# Designing a minibinder for a putative secreted protein

Target, a putative secreted protein: MFEDNRSKKLVLVSHCLLNQNSISDGTADYAGTFTDIINKLVDKNVGIIQMPCPELLCLGLERGDINGYNRSVLEENSRIRQQLLTESSQKRIKTIVDNVFFQVDEYLKNGFKIHGVIGVNRSPSCGIETTSVDSEEVNGEGVFIQQLLEKFQKKGINLPMVGVKTTMPEKAIEAVESLLNK

Starting binder: PNLAEARALVERIGRLGSPALRRTAQRALARLEAGDVRGARIDFYEVIDVMRNELPRREAHEIRQQVERALQ

Predicted starting complex, target first:
């Protein structure tokens, strides 16, 4: 089945790593795409499952407050984390999680390889190893990642995950290379 | 690389950041002076990451622009 030129290899990637235009004001390190790690995926013929930006979809591009650029990353991320926990945000996040899960489930039941999830450390939504709580960078996952993992675990899916930061491109490349070698 | 810009940057970081952050910035400058541009870039990017946690995003962005100029 599916016998053609496809690699049957995939990775889930947070939207902002593909599109820096989507992230919080004052934090975009690249004009468009975080090419350092995306080029690694392209070079290995790995397909990308884009995880839509929960902050953009729930709160809009300004994250509901035009004054975010006057705050530190930790202050604004903590405000955003609370906004993602509201009932309206939770409904939208569930829709995003269900869409991502459906794709993952379809690929896995057809024998495709999903190398794992690439998220963004410190992020209140997409953090993997670290997130932002109460103006601190702490160990733990962002709100969206927590809910994605809960859905995956209920269905018996266990995928490796790594977090990256665009301020640390060399470490990000190493993390992605490690993920792809699993 | 622009060493005058790098020295000004390290002084700015020393006024705004912790002693540990100042030491990292000073190491970046020393590496840049020795011709180790890649090592200096890694150290300055670590400084940027920490400064984003501590400063308003507008000011942290200005520091990133200084880093990019210093590394050219």
């Amino acid at each position: 089945m599916f016998e053609d030129n496809r690699s049957k290899k995939l990775v889930l990637v947070s939207h902002c790593l593909l599109n820096q235009n989507s992230i919080s004001d004052g934090t975009a390190d690249y004009a468009g795409t975080f090419t350092d790690i995306i080029n690694k995926l392209v070079d290995k013929n790995v397909g990308i499952i884009q995880m839509p930006c929960p902050e953009l979809l729930c709160l809009g591009l300004e994250r509901g407050d035009i004054n975010g650029y006057n705050r530190s990353v930790l202050e604004e991320n903590s405000r955003i984390r609370q906004q993602l926990l509201t009932e309206s945000s939770q409904k939208r996040i569930k829709t995003i999680v269900d869409n991502v899960f459906f794709q993952v489930d379809e690929y896995l039941k057809n024998g495709f390889k999903i190398h794992g999830v690439i998220g963004v450390n410190r992020s209140p939504s997409c953090g993997i190893e670290t997130t932002s709580v109460d103006s601190e960078e702490v160990n733990g996952e962002g709100v969206f990642i927590q809910q994605l993992l809960e859905k995956f675990q209920k269905k018996g899916i266990n995928l490796p995950m790594v977090g990256v930061k665009t301020t640390m491109p060399e470490k990000a490349i190493e993390a992605v290379e490690s993920l792809l070698n699993k | 690389p622009n060493l005058a810009e790098a020295r000004a940057l390290v002084e700015r970081i020393g006024r705004l950041g912790s002693p540990a952050l100042r030491r990292t910035a000073q190491r970046a400058l020393a590496r840049l002076e020795a011709g180790d541009v890649r090592g200096a870039r890694i150290d300055f990017y670590e400084v940027i990451d920490v400064m984003r946690n501590e400063l308003p995003r507008r000011e942290a962005h200005e520091i990133r622009q200084q880093v990019e100029r210093a590394l050219q």

All structures and binding outcomes here are computed predictions, and none has been measured.

## The binder's third helix

What happens in a trial that changes the binder's asparagine 53 to aspartate?

Result: It scores far below the starting design. Asn53 hydrogen-bonds to target Arg122 and, through the backbone, to Ser72. Aspartate forms a salt bridge with Arg122, but loses the Ser72 bond and sits near the target's negative Glu137. Repulsion may help cancel the benefit of the new charge pair.

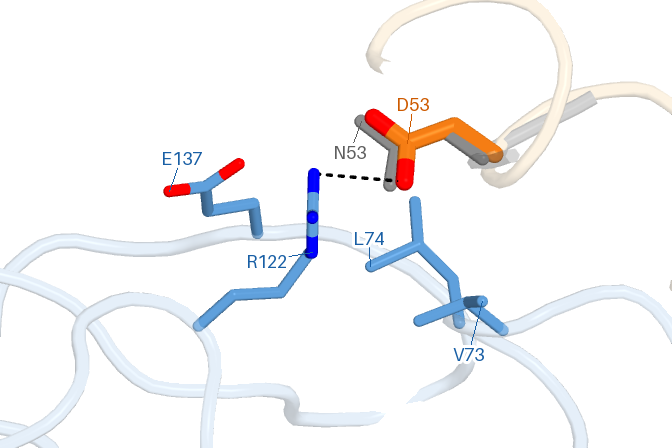
Asparagine 53 to aspartate, with the old side chain gray, the new one orange, and target Leu74, Arg122 and Glu137 blue. Each close-up shows one of several predicted models, with close polar atoms joined by dashes; the description keeps to bonds found in a majority of the models.

How does the binder fare with tyrosine 45 to leucine and aspartate 49 to histidine, in the same helix?

Result: This pair scores below the starting design. Leucine only grazes target Thr167, where tyrosine rested. Histidine hydrogen-bonds to target Arg122, Lys165 and Thr167, but gives up aspartate's salt bridges to the first two. Either loss could be responsible.

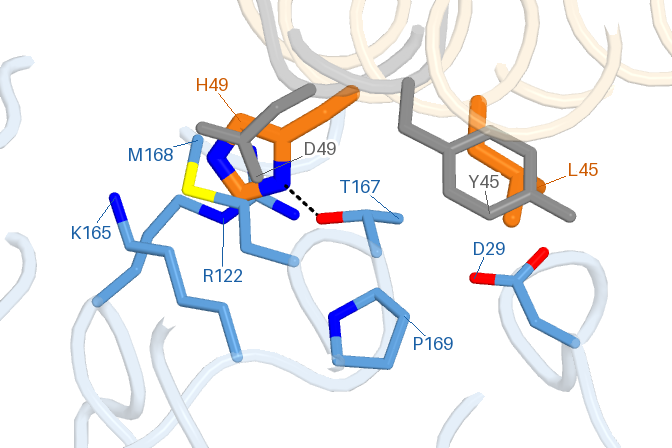
Tyrosine 45 to leucine and aspartate 49 to histidine, with target Arg122, Lys165 and Thr167.

## Around the loop between helices 3 and 4

What comes of leucine 55 to glutamine in the loop, plus arginine 64 to leucine in helix 4?

Result: The score is about level, and the starting design stays. Both side chains at 55 merely brush target Arg71 and Ser72. Leu64 loses arginine's salt bridge with target Asp29, which suggests that this bridge is dispensable.

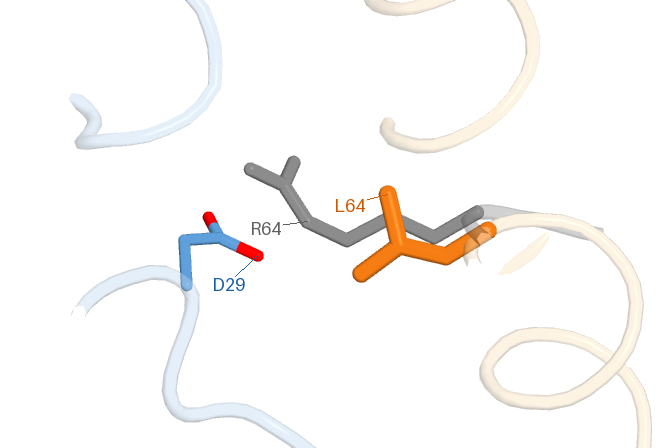
Arginine 64 to leucine, with target Asp29.

What about glutamate 54 to glutamine, at the end of helix 3?

Result: It roughly ties with the starting design and is not kept. Both residues have only marginal contact with target Ser72, so the charge here seems to matter little.

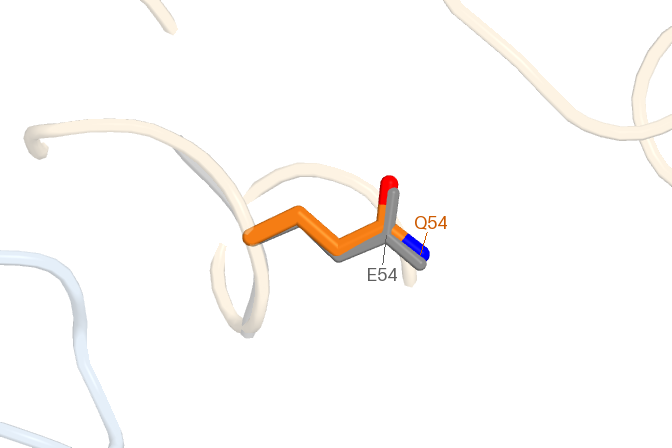
Glutamate 54 to glutamine, with no target residue close enough to draw.

How do glutamate 46 to asparagine and arginine 52 to tyrosine, both in helix 3, perform?

Result: Together they score far below the starting design. Position 46 hardly meets the target either way. Tyr52 still lies against target Thr27 and Val73 and adds Thr167, but offers Asp29 a hydrogen bond in place of a salt bridge. The lost charge pair is a plausible cause, though the swaps are not separated.

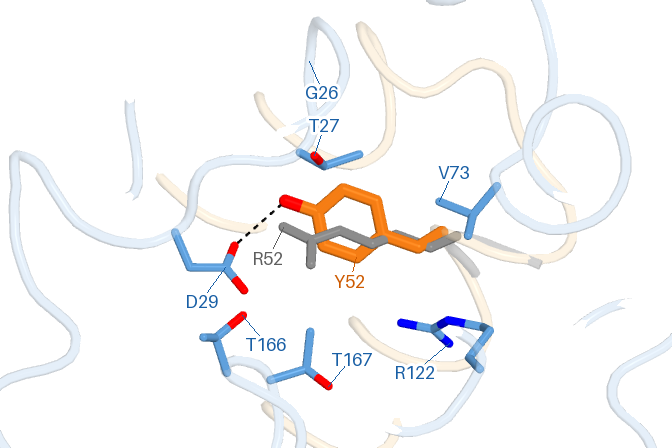
Arginine 52 to tyrosine, with target Thr27, Asp29, Val73 and Thr167.

What follows from glutamate 54 to threonine and leucine 55 to methionine, where helix 3 enters the loop?

Result: The pair scores above the starting design and becomes the best design so far. Both positions remain at the fringe, near target Ser72, so their contacts do not explain the gain. Elsewhere, binder Ile42 picks up target Pro169, Tyr45 shifts from target Thr167 to Asp29, and Asp49 loses its bridge to target Lys165.

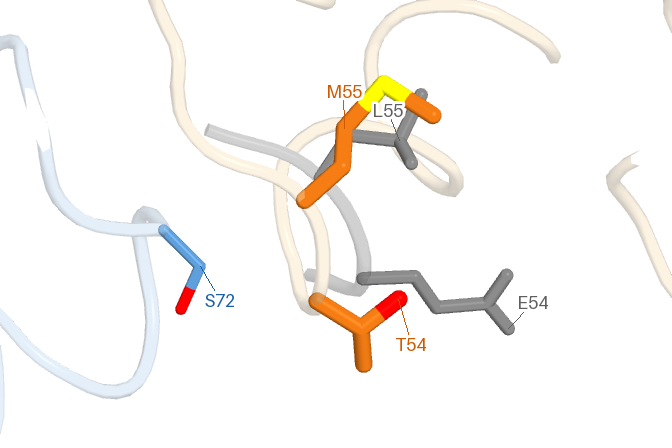
Glutamate 54 to threonine and leucine 55 to methionine, with target Ser72.

How does a trial with aspartate 49 to asparagine in helix 3 and arginine 57 to histidine in helix 4 turn out?

Result: It scores below the best design so far. Asn49 hydrogen-bonds to target Arg122 but cannot form a salt bridge. His57 fits against target Tyr69 and Val73, while losing arginine's bonds to the backbone of Asp25 and Gly68. As with histidine at 49, the missing negative charge may be the cost.

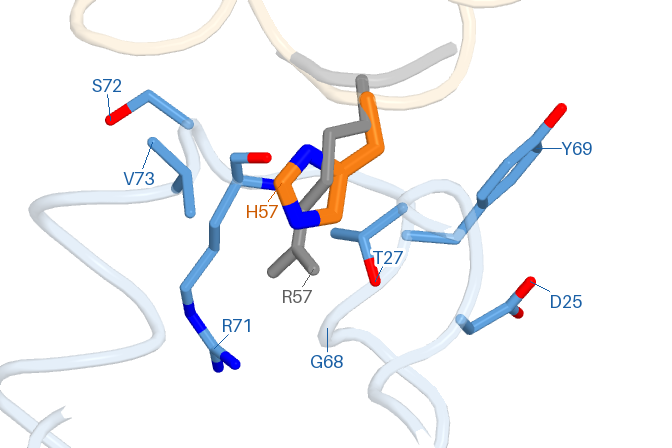
Arginine 57 to histidine, with target Asp25, Gly68, Tyr69 and Val73.

## Along the face of helix 3

What is the effect of tyrosine 45 to aspartate with glutamate 46 to alanine?

Result: The design falls below the best so far. Tyr45 lies against target Asp29, whereas aspartate only skims Thr167. Position 46 makes little contact before or after, so losing the ring is the likelier explanation.

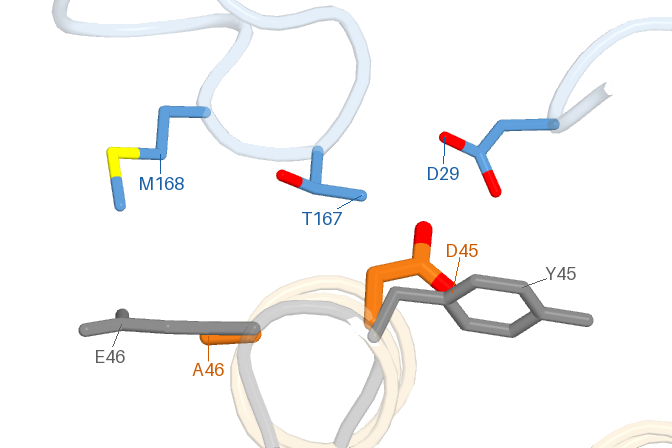
Tyrosine 45 to aspartate and glutamate 46 to alanine, with target Asp29, Thr167 and Met168.

What does asparagine 53 to valine do?

Result: This swap scores far below the best design so far. Asn53 bonds with target Ser72, Leu74 and Arg122, but the valine variant yields no reliable model of the complex. Valine has no polar group for Arg122, and its branched shape suits helices poorly. With aspartate also scoring poorly, the site appears to prefer a neutral amide.

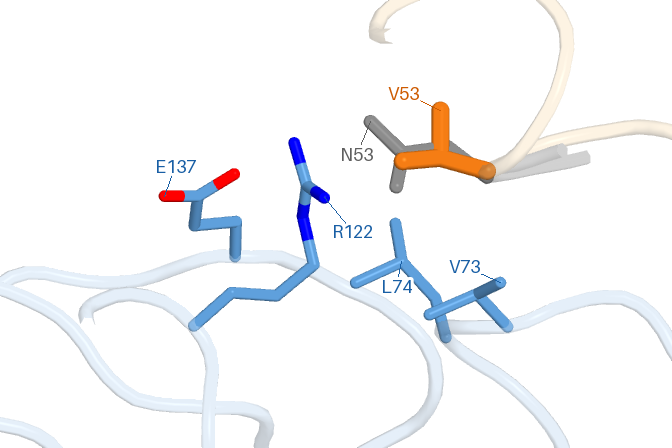
Asparagine 53 to valine, with target Leu74, Arg122 and Glu137.

How does arginine 38 to valine, earlier in the helix, compare?

Result: Its score is below that of the best design so far. Arg38 only just reaches target Asp36 here, and valine makes no lasting contact. In the starting design Arg38 pairs with target Glu170, so a positive charge near these acidic residues may help.

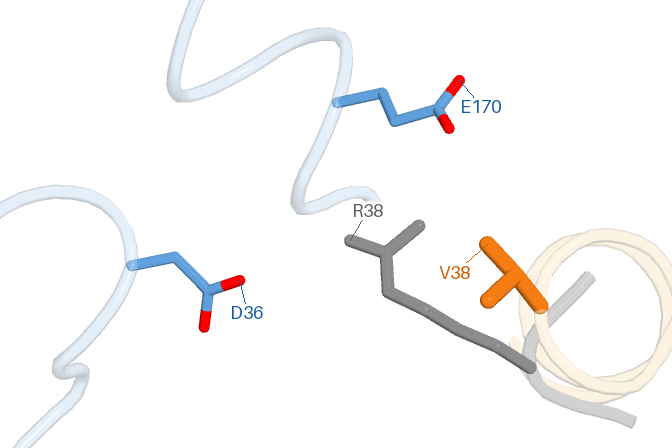
Arginine 38 to valine, with target Asp36 and Glu170.

What happens with arginine 38 to glutamate and arginine 52 to glutamate?

Result: The pair lands far below the best design so far. The complex can no longer be modelled with confidence. Arg38 lies near target Asp36 and Arg52 bridges to target Asp29, so both reversals probably put negative charges next to one another.

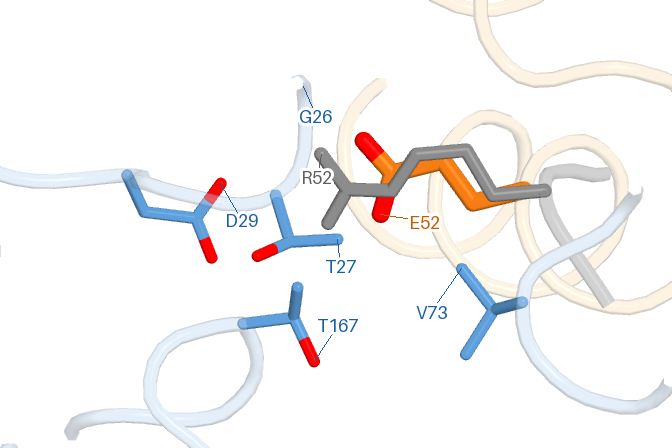
Arginine 52 to glutamate, with target Thr27, Asp29 and Val73.

## Helices 3 and 4 against the target's Tyr69 to Leu74 stretch

What comes of arginine 57 to leucine, at the start of helix 4?

Result: It scores above the best design so far and takes its place. Arginine's side-chain bonds to the backbone of target Asp25, Gly68 and Arg71 disappear. Leucine nestles among Thr27, Tyr69, Ser72 and Val73, and the backbone-to-backbone bonds with Tyr69 and Arg71 remain. This pocket seems to suit a compact, nonpolar side chain. Binder Asp49 also regains its bridge to target Lys165.

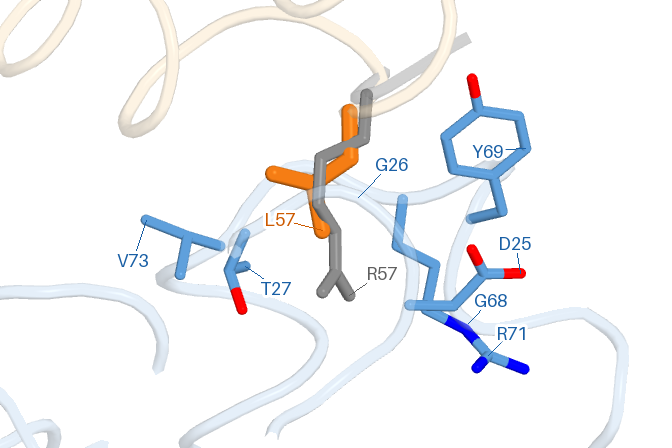
Arginine 57 to leucine, with target Thr27, Tyr69, Arg71 and Val73.

How do arginine 52 to asparagine and asparagine 53 to leucine fare?

Result: They score far below the best design so far. Asn52 keeps its contacts with target Val73 but loses Thr27 and the Asp29 salt bridge. Leu53 presses against target Leu74 and Arg122 without hydrogen-bonding to the arginine. Both swaps remove polar links, and either could account for the drop.

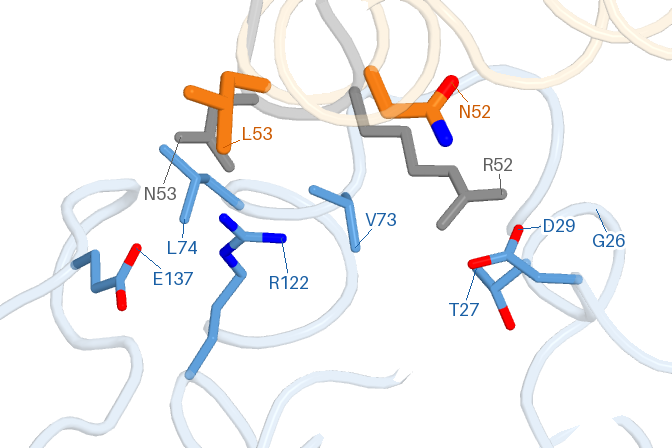
Arginine 52 to asparagine and asparagine 53 to leucine, with target Asp29, Val73, Leu74 and Arg122.

What about tyrosine 45 to phenylalanine in helix 3, with methionine 55 to leucine in the loop?

Result: This trial scores above the best design so far, and both swaps are carried forward. Phenylalanine rests on target Thr167 as tyrosine does, so the hydroxyl appears unnecessary. Leu55, the starting residue restored, only grazes target Arg71, Ser72 and Val73. These small differences do not reveal which swap helps.

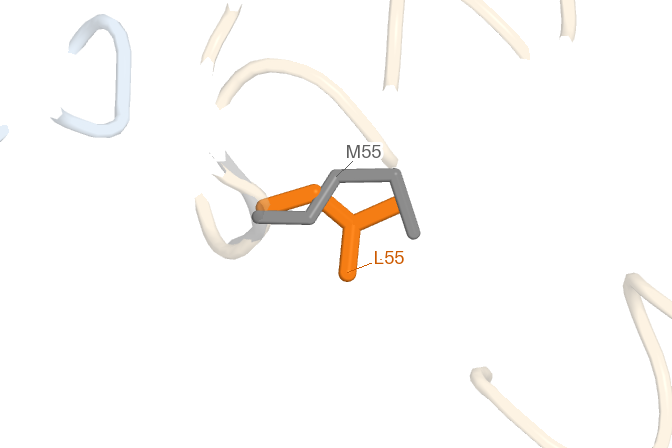
Methionine 55 to leucine, with no target residue close enough to draw.

What is the effect of leucine 57 to lysine?

Result: Lysine scores below the best design so far. It adds hydrogen bonds to target Ser24 and the backbone of Asp25, but loses contact with Thr27. As with arginine, the extra bonds may not repay the cost of drawing a charged group away from water.

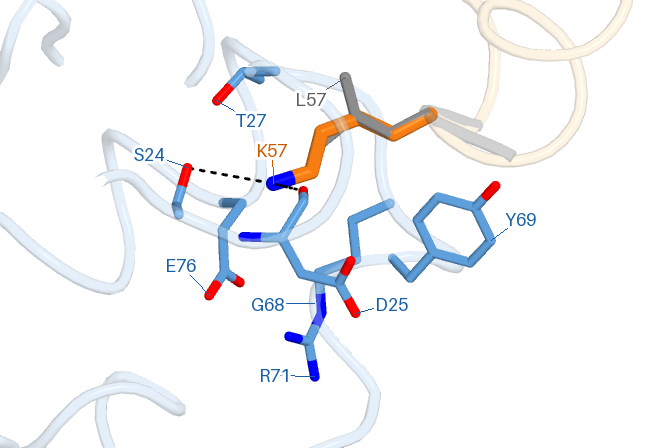
Leucine 57 to lysine, with target Ser24, Asp25, Thr27 and Tyr69.

How does the binder do with arginine 52 to valine and asparagine 53 to methionine?

Result: The pair scores below the best design so far. Val52 holds on to target Val73 but loses Thr27 and Asp29. Met53 lies against target Leu74 and Arg122, without asparagine's hydrogen bond to the latter. Nonpolar contact again seems an incomplete substitute for the polar links.

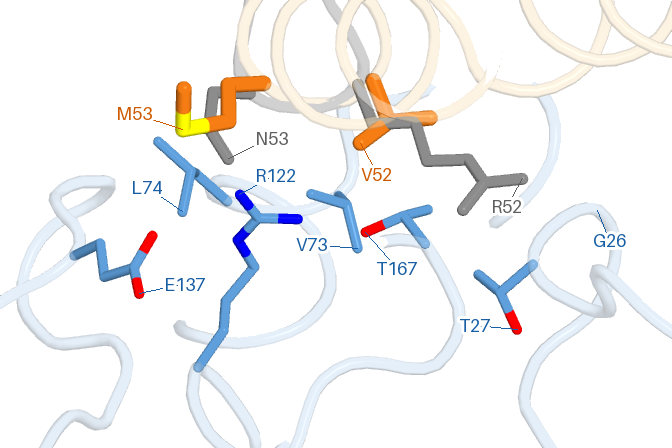
Arginine 52 to valine and asparagine 53 to methionine, with target Thr27, Val73, Leu74 and Arg122.

## The whole interface

The best design overall scores far above the start, and its interface is predicted with confidence. It carries tyrosine 45 to phenylalanine, glutamate 54 to threonine and arginine 57 to leucine.

Final binder: PNLAEARALVERIGRLGSPALRRTAQRALARLEAGDVRGARIDFFEVIDVMRNTLPLREAHEIRQQVERALQ

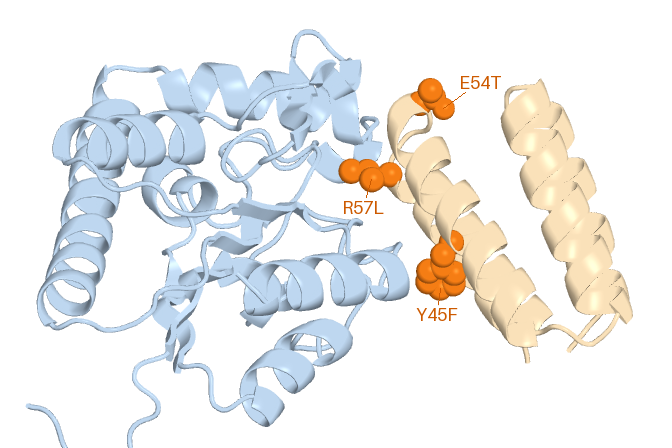
The final complex, with the target pale blue, the binder pale orange and the side chains that differ from the start as orange spheres.

What does this target want from a binder?

The predictions favor a polar core on helix 3. Binder Asp49 offers a negative charge to target Arg122 and Lys165, Arg52 a positive charge to target Asp29, and Asn53 a neutral amide to target Arg122. Every variant at these positions scores lower, although only 53 is changed on its own.

Around that core, they favor an aromatic ring at 45 against target Thr167, arginine at 38 near target Glu170, and leucine at 57 against target Tyr69 and Val73. The backbone of binder residues 52, 57 and 58 bonds to that of target Val73, Arg71 and Tyr69 and looks worth preserving. Positions 54, 55 and 64 appear more tolerant.

The predictions argue against acidic residues at 38, 45, 52 and 53, nonpolar replacements for Asn53, removing the charge at 49 or 52, and long, positively charged side chains at 57.